# Tuning a nanobody against a NIPSNAP domain-containing protein

Target, a NIPSNAP domain-containing protein: MFIEERDYRIKPGKAGLFVATYEAHGLALQKKYLGRFLGYFMSEIGELNHVVAWWAYDSLDERDAARSRMLADPQWQAYLERVTDLIDLQQTRILKPVSFSPIQ

Starting nanobody (VHH): DVQLVESGGGLVQPGGSLRLSCAASGRTFSKLAMGWFRQAPGKEREFVVAITSGGGTKDAVSLEGRFTISRDNAKNTVYLQINSLRPEDTAVYYCASSFINEGEFLFREELYKYWGQGTLVTVSS

A model of the two together, with the target as the first chain:
């Protein structure tokens, strides 16, 4: 099992708008296509204006197939058009649980 | 909306070079991925090369490095440099833009929302 951590740095003052827009127009589409939804977080201290999402997959092949289907959906492309100007930086990290992790 | 206008097409000799330009207007160009596709007479449109907003590039498997994409965000322009031109490169070349910046998927034309009118490149036999 792998966890994808997607980290978005949002323009100052725009994180609330980004989260509201995602909830209204992006979340259901991602839940339709992607793996298991583990969490959606906003930075509280440190690197401010970051939004972080965690998704679980059984394999990297599953992740690639799931994302390929989502990216082809015109509704997802319409969502991206709404939010592209709010995002300063986007990063992803693929994580593997270690033996003592409660998430396995 | 984004509008794309290709230019620089024309008649060239085999072995020559050509630089195509694609001028973009509308939304923030620097946030978009850009791609070039081509359609030869009687064939399906095919992927040539793409560039993400971050500058990463992906090209079609069989093009042997002859096609190079670049972007100039200050001019809202993407370029296609075509070297060592061959008769089989004769096609209409299309510029396209996408909000998707995942370069491994950008060979798929359905991921591009905005398209130019195309510019014809003819390589003499």
């Amino acid at each position: 099992m792998f966890i994808e951590e997607r980290d978005y740095r949002i323009k100052p003052g725009k994180a609330g708008l980004f989260v509201a827009t995602y909830e209204a127009h992006g979340l259901a589409l991602q839940k339709k296509y992607l793996g298991r939804f583990l969490g959606y977080f906003m930075s509280e201290i440190g690197e401010l204006n970051h939004v972080v999402a965690w998704w679980a997959y059984d394999s990297l092949d599953e992740r690639d197939a799931a994302r390929s289907r989502m990216l082809a959906d015109p509704q997802w492309q319409a969502y991206l058009e709404r939010v592209t100007d709010l995002i300063d930086l986007q990063q992803t990290r693929i994580l593997k649980p270690v033996s003592f992790s409660p998430i396995q | 909306d984004v509008q794309l206008v290709e230019s620089g097409g024309g008649l060239v000799q085999p072995g020559g070079s050509l630089r195509l330009s694609c001028a973009a207007s509308g939304r923030t160009f620097s946030k978009l991925a850009m791609g070039w596709f081509r359609q030869a007479p009687g064939k399906e449109r095919e992927f040539v090369v793409a560039i993400t907003s971050g500058g990463g590039t992906k090209d079609a498997v069989s093009l042997e490095g002859r096609f190079t994409i670049s972007r100039d965000n200050a001019k809202n322009t993407v370029y296609l440099q075509i070297n060592s031109l061959r008769p089989e490169d004769t096609a209409v070349y299309y510029c396209a833009s996408s909000f998707i910046n995942e370069g491994e998927f950008l060979f798929r034309e359905e991921l591009y929302k905005y398209w130019g009118q195309g510019t014809l490149v003819t390589v003499s036999s």

The site is mostly helical, running across target residues Arg63 to Leu86, with neighbouring strands and loops at its edge. The nanobody meets it mainly through CDR3, with help from CDR1. Numbering is sequential along each chain rather than by an antibody scheme.

Every structure and binding verdict here comes from a prediction of the interface, not a measurement. Each mutant is made from the best design so far and compared with it.

## 1. F99I and E104D

In CDR3, Phe99 rests against target Leu80, Glu81 and Thr84, while Glu104 only grazes target Arg63. Carrying F99I and E104D, the binder is predicted to attach about as firmly, so the starting design stays.

Ile99 keeps target Leu80 and picks up Gln77, and Asp104 makes no lasting contact. Binder Arg27 loses its salt bridge to target Asp85. Position 99 apparently tolerates a non-aromatic hydrophobe.

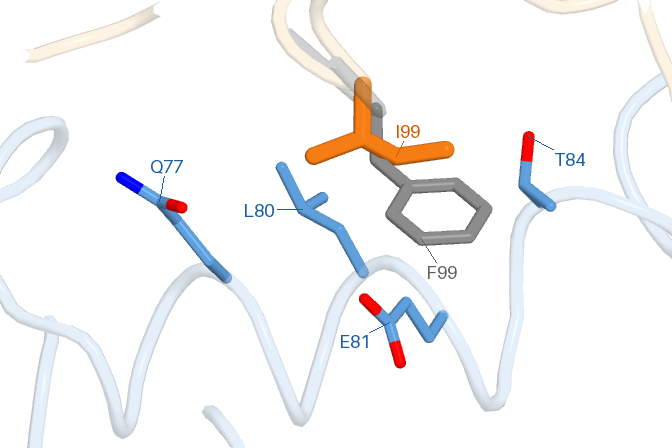
F99I beside target Gln77, Leu80, Glu81 and Thr84, with the old side chain gray, the new one orange and target residues blue. Each close-up shows one of several predicted models, with close polar atoms joined by dashes; the text counts only contacts that most of the models share.

## 2. I100L and E104T

Ile100, also in CDR3, packs against target Leu71 and Gln77, and Glu104 brushes target Arg63. This mutant is predicted to lower affinity and is dropped.

No reliable bound structure emerges. Leucine branches farther from the backbone than isoleucine and may fit poorly here, but losing the charge at 104 could also matter.

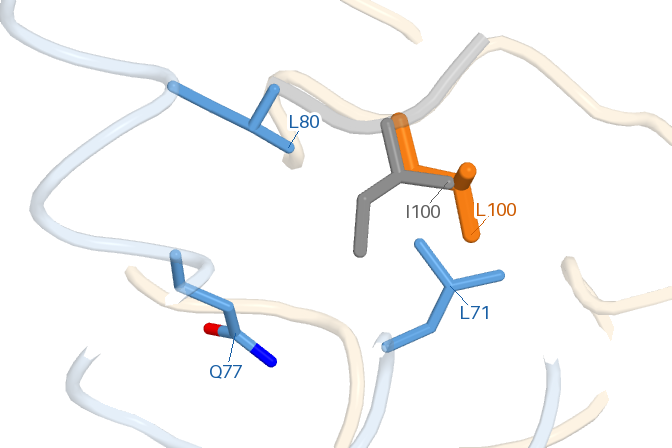
I100L with target Leu71, Gln77 and Leu80.

## 3. I100V and L111E

Ile100 and CDR3's Leu111 share target Leu71, with Leu111 also touching target Ala72. With I100V and L111E, the modelled binder appears to bind much less tightly, and neither is kept.

Its placement on the target is uncertain. Valine trims just one carbon, whereas glutamate brings a charge to a nonpolar patch, making L111E the likelier culprit.

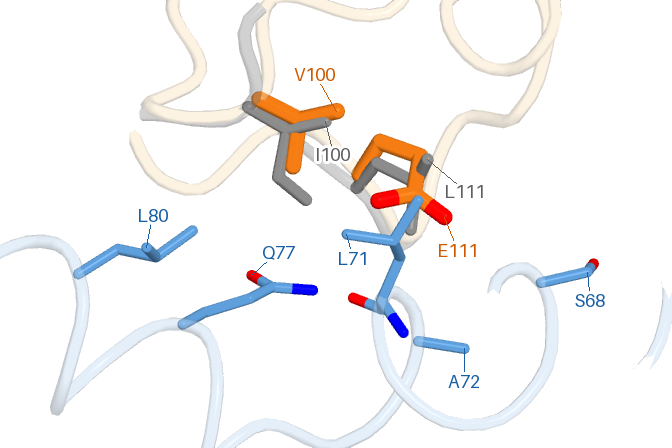
L111E and I100V overlaid on the earlier design's pose, near target Ser68, Leu71, Ala72, Gln77 and Leu80.

## 4. I100G and F105I

Ile100 sits on one side of target Leu71, and the CDR3 ring of Phe105 covers target Arg67, Ser68 and Leu71. The prediction flags a large affinity loss, so the pair is discarded.

There is no dependable pose to inspect. Both substitutions remove hydrophobic surface around target Leu71, and glycine may also loosen the loop.

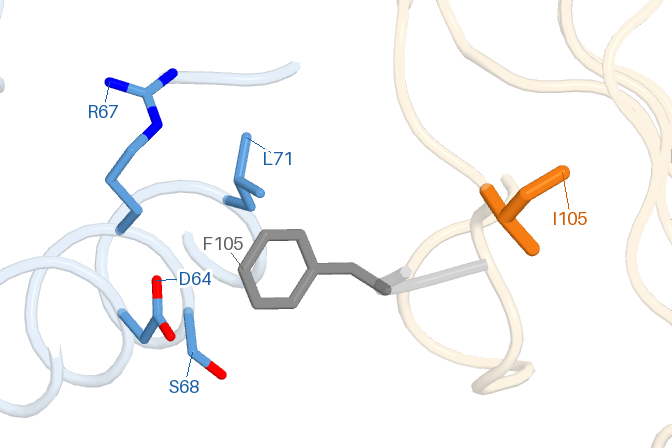
F105I overlaid on the earlier design's pose, by target Asp64, Arg67, Ser68 and Leu71.

## 5. F99Y and I100L

Phe99 lies along target Leu80, Glu81 and Thr84, next to Ile100 on target Leu71 and Gln77. Carrying F99Y and I100L, the binder is expected to attach far less firmly, and the starting design remains.

The complex cannot be modelled with confidence. The drop exceeds that of mutant 2, which also has I100L, hinting that tyrosine's hydroxyl is awkward at 99.

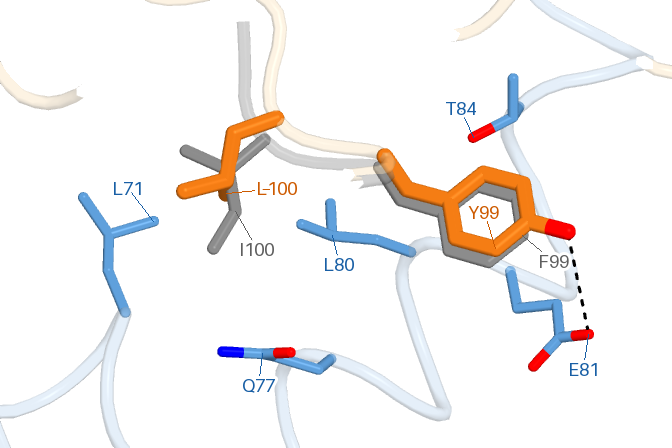
F99Y and I100L among target Leu71, Gln77, Leu80, Glu81 and Thr84.

## 6. F99N and F105Y

These substitutions replace the binder's rings over target Leu80 (Phe99) and target Leu71 (Phe105). The computed effect is strongly affinity-lowering, so both are set aside.

No convincing binding mode is found. Asparagine offers little packing surface, and tyrosine adds a polar group that needs a partner. Either could be responsible.

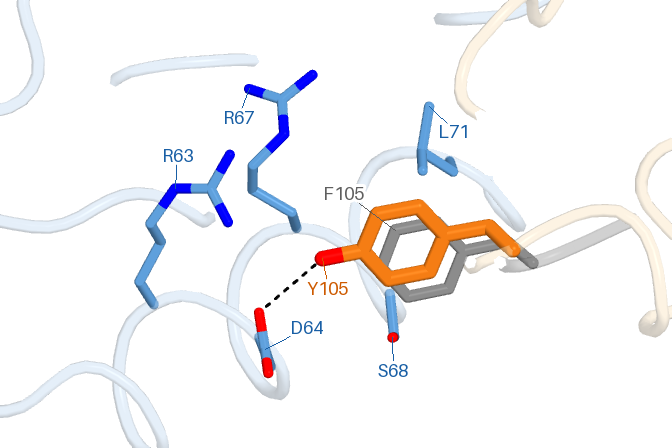
F105Y with target Arg63, Asp64, Arg67, Ser68 and Leu71.

## 7. E102D and L111T

CDR3's Glu102 forms a salt bridge with target Arg67 and leans on Leu71, while Leu111 touches target Leu71 and Ala72. With E102D and L111T, predicted binding is much weaker, and the mutant goes no further.

The pose is unreliable. Both side chains get shorter and more polar, which plausibly leaves target Leu71 poorly covered.

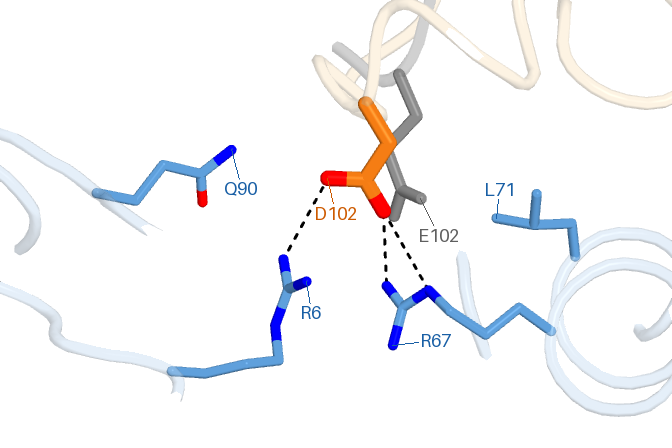
E102D near target Arg6, Arg67, Leu71 and Gln90.

## 8. R27K and G103L

Arg27 in CDR1 pairs with target Asp85 and hydrogen-bonds to the backbone of target Glu81. Gly103 in CDR3 has no steady contact. The prediction points to an affinity gain, making this the best design so far.

The contacts don't explain it: neither new residue holds onto the target, and binder Arg108 loses its hydrogen bond to the backbone of target Ser68. Replacing glycine might stiffen CDR3, but that is a guess.

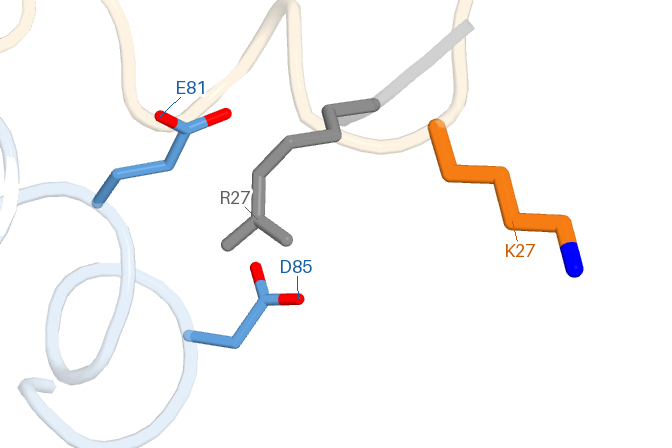
R27K beside target Glu81 and Asp85.

## 9. K31H and E110S

Lys31 in CDR1 packs on target Thr84 and hydrogen-bonds to the backbone of target Ile87, despite the like charge of target Lys11 nearby. CDR3's Glu110 skims target Gln77. Carrying K31H and E110S, the binder is predicted to hold far less firmly, so mutant 8 stands.

His31 keeps target Thr84 and hydrogen-bonds to Asp85, but no longer bonds to Ile87. Ser110 stays peripheral. Lysine's reach and charge may matter more than relieving the repulsion.

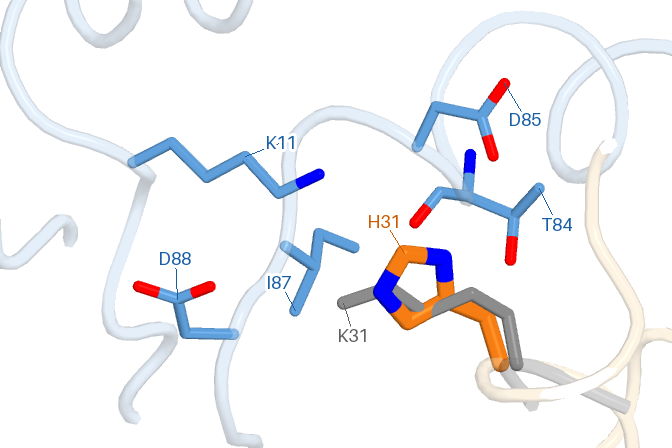
K31H with target Lys11, Thr84, Asp85, Ile87 and Asp88.

## 10. I100V and N101F

Ile100 touches target Leu71 and Gln77, and its neighbour Asn101 only just reaches target Gln90. This variant is computed to reduce affinity and is not kept.

Val100 retains only target Leu71. Phe101 packs on target Gln90, while binder Glu102 slips off target Leu71. The new ring may be displacing the loop, though the two substitutions aren't separated.

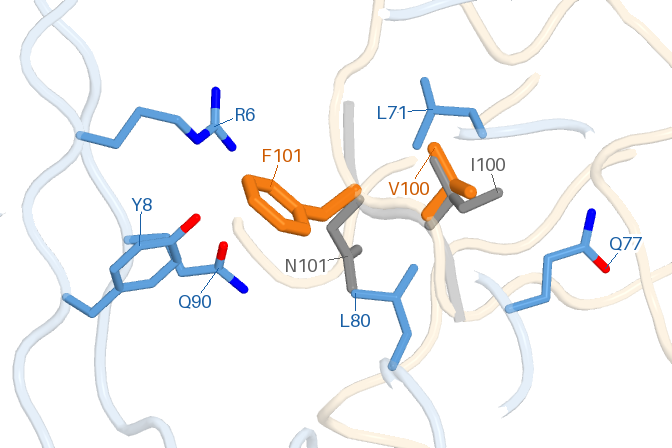
I100V and N101F amid target Arg6, Tyr8, Leu71, Gln77, Leu80 and Gln90.

## 11. F105Y and R108L

Phe105 now spans target Asp64, Arg67, Ser68 and Leu71, and CDR3's Arg108 hydrogen-bonds to target Ser68. With F105Y and R108L, the binder appears much weaker in the model and is dropped.

Tyr105 hydrogen-bonds to target Asp64 but stops packing on Arg67, and Leu108 finds no steady partner. The new polar contact seems a poor trade for what is lost.

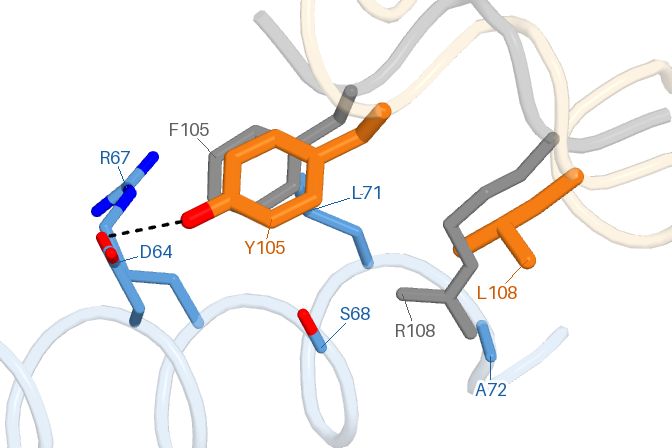
F105Y and R108L by target Asp64, Arg67, Ser68, Leu71 and Ala72.

## 12. T28L and I100V

Thr28 in CDR1 hardly meets target Asp85, and Ile100 contacts target Leu71 and Gln77. The pair is flagged for a predicted affinity gain and becomes the best design so far, on top of R27K and G103L.

Leu28 packs against target Asp85, Val100 keeps target Leu71, and binder Phe99 gains packing on target Leu80. Valine is evidently acceptable at 100, which casts suspicion on its partners in mutants 3 and 10. Leu28's added surface may help, but it isn't tested alone.

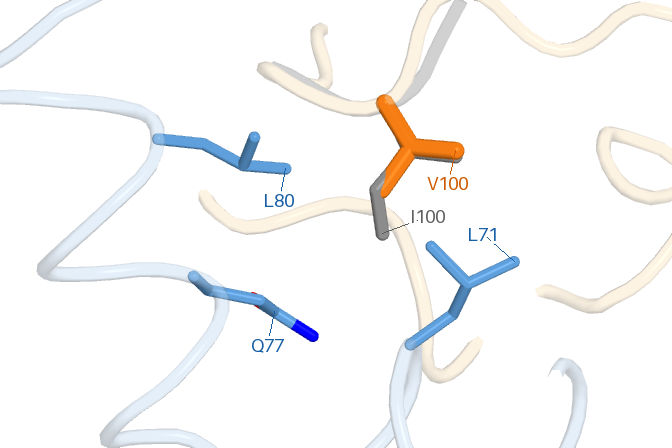
I100V with target Leu71, Gln77 and Leu80.

## 13. E102D and L111V

Glu102 now forms salt bridges with target Arg6 and Arg67 and touches Leu71. Leu111 covers target Leu71 and Ala72. Carrying E102D and L111V, the binder is expected to attach less firmly, so mutant 12 stays.

Asp102 keeps the salt bridges but leaves target Leu71, and Val111 loses target Ala72. With the charge pairing intact, reduced packing is the likely cost.

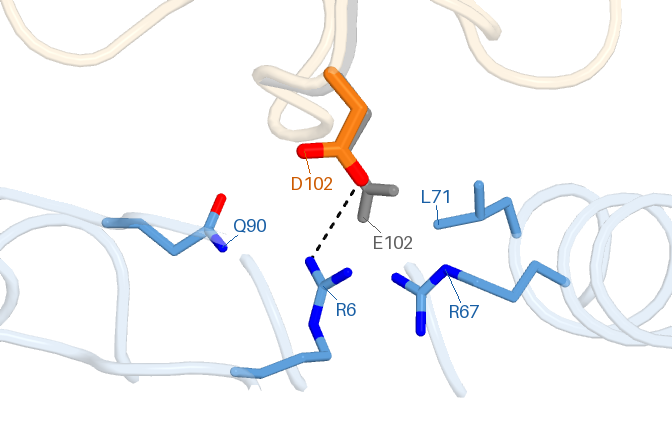
E102D beside target Arg6, Arg67, Leu71 and Gln90.

## 14. F99T and E102N

Phe99 rests on target Leu80, Glu81 and Thr84, while Glu102 engages target Arg6, Arg67 and Leu71. The mutant is predicted to cut affinity sharply and is discarded.

No trustworthy complex results. Threonine gives up much of the packing surface and asparagine cannot form salt bridges, so both probably contribute.

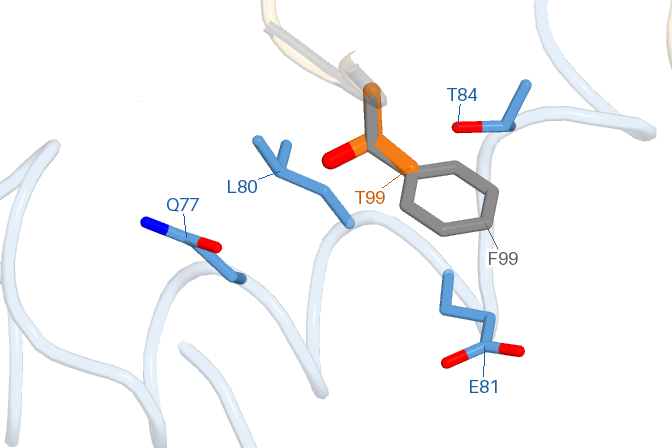
F99T overlaid on the earlier design's pose, near target Gln77, Leu80, Glu81 and Thr84.

## 15. N101G and F105L

Here Asn101 makes a backbone hydrogen bond with target Gln90, and Phe105 packs on target Arg67 and Leu71. With N101G and F105L, modelled binding is far looser, and neither is carried forward.

Gly101 disengages, Leu105 scarcely reaches target Leu71, and binder Glu102 loses target Arg6 and Leu71. A more flexible backbone and a missing ring may together unsettle this stretch of CDR3.

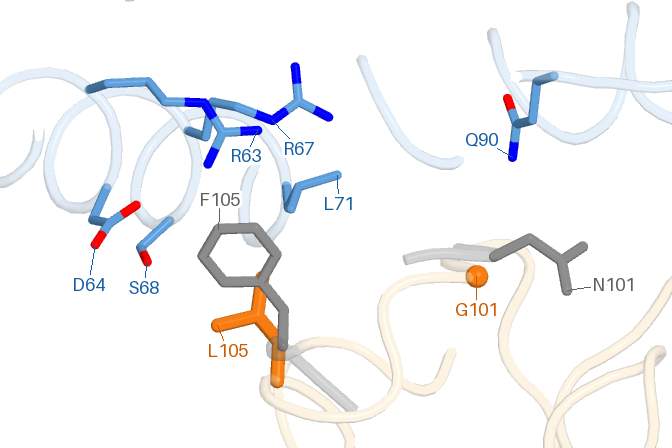
F105L and N101G with target Arg63, Asp64, Arg67, Ser68, Leu71 and Gln90.

## 16. K31V and E102Y

Lys31 contacts target Thr84 and the backbone of Ile87, while Glu102 pairs with target Arg6 and Arg67. The calculation signals a large affinity loss, leaving mutant 12 in place.

The binder has no well-defined pose. Valine cannot make lysine's side-chain hydrogen bond, and tyrosine puts a bulky, neutral ring where the target presumably favors an acid.

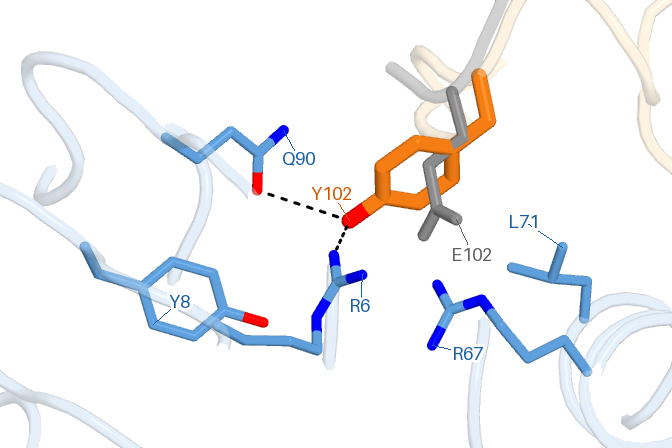
E102Y near target Arg6, Tyr8, Arg67, Leu71 and Gln90.

## 17. K27R and F99H

Lys27 has no persistent target contact, and Phe99 lies against target Leu80, Glu81 and Thr84. Carrying K27R and F99H, the binder is predicted to attach more firmly, and this becomes the best design so far.

The restored Arg27 regains its salt bridge to target Asp85. His99 keeps phenylalanine's packing partners and adds a hydrogen bond to target Thr84, while binder Lys31 trades packing on Thr84 for a bond to the backbone of target Asp85. A compact polar ring seems to suit this partly polar surface, though either substitution could drive the gain.

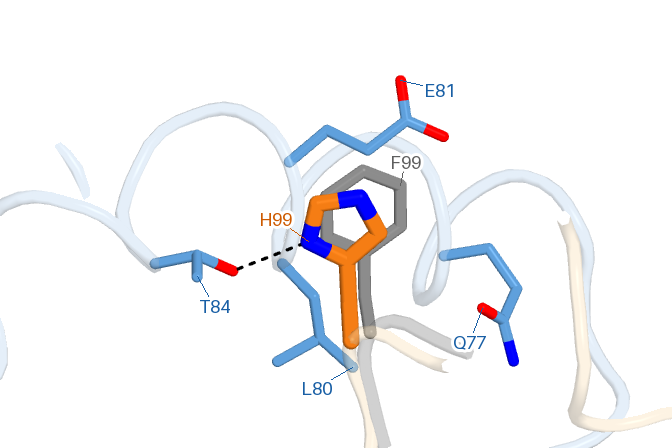
F99H with target Gln77, Leu80, Glu81 and Thr84.

## 18. N101W and K113S

Asn101 has its backbone hydrogen bond with target Gln90, and CDR3's Lys113 packs against target Glu81 and forms a salt bridge with it. This variant is computed to lower affinity and is not kept.

Trp101 packs on target Ile87 and Gln90 but loses the hydrogen bond, and Ser113 barely reaches target Glu81. The extra bulk apparently fails to repay the lost polar contacts.

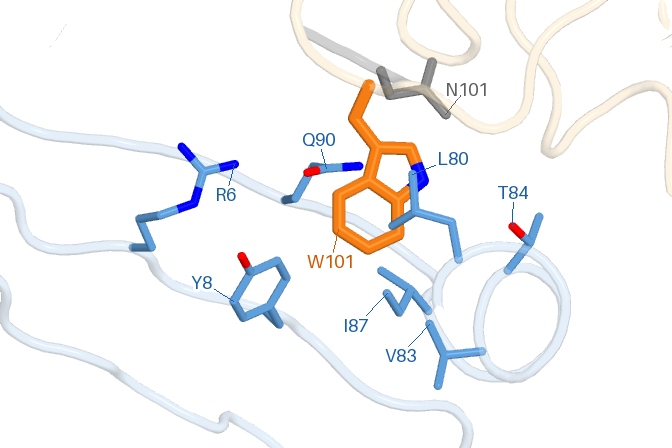
N101W among target Arg6, Tyr8, Leu80, Val83, Thr84, Ile87 and Gln90.

## What this target wants

The best design overall is mutant 17: DVQLVESGGGLVQPGGSLRLSCAASGRLFSKLAMGWFRQAPGKEREFVVAITSGGGTKDAVSLEGRFTISRDNAKNTVYLQINSLRPEDTAVYYCASSHVNELEFLFREELYKYWGQGTLVTVSS

It differs from the start by T28L, F99H, I100V and G103L, with position 27 back to arginine. Its interface is modelled confidently, and its predicted binding is far better than the starting design's.

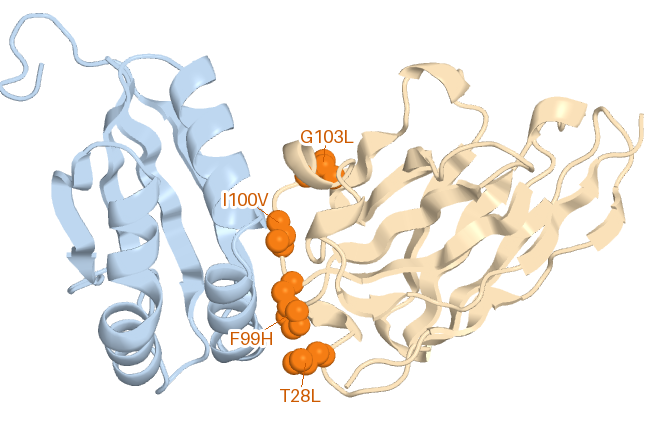
The final complex, with the target pale blue, the binder pale orange and side chains that differ from the start as orange spheres.

The predictions favor hydrophobic cover for target Leu71, from valine or isoleucine at binder position 100, phenylalanine at 105 and leucine at 111. They also favor glutamate at 102, which reaches target Arg6 and Arg67 while still touching Leu71. Position 99 needs enough bulk to pack on target Leu80: phenylalanine and isoleucine serve, and histidine can also bond to Thr84.

Around that core, the favored charges complement the target's. Binder Arg27, Lys31 and Lys113 pair with target Asp85, Asp88 and Glu81 respectively, and binder Glu104 meets target Arg63. Leu28 adds packing, Asn101 bonds through the backbone with target Gln90, and Leu103 comes along with no clear contact.

The predictions argue against shrinking the side chains at 102, 105 and 111, tyrosine at 99 or 105, small polar residues at 99, leucine or glycine at 100, glycine or large rings at 101, and replacing Lys31. Because every substitution is tested with a partner, these position-by-position preferences remain inferences.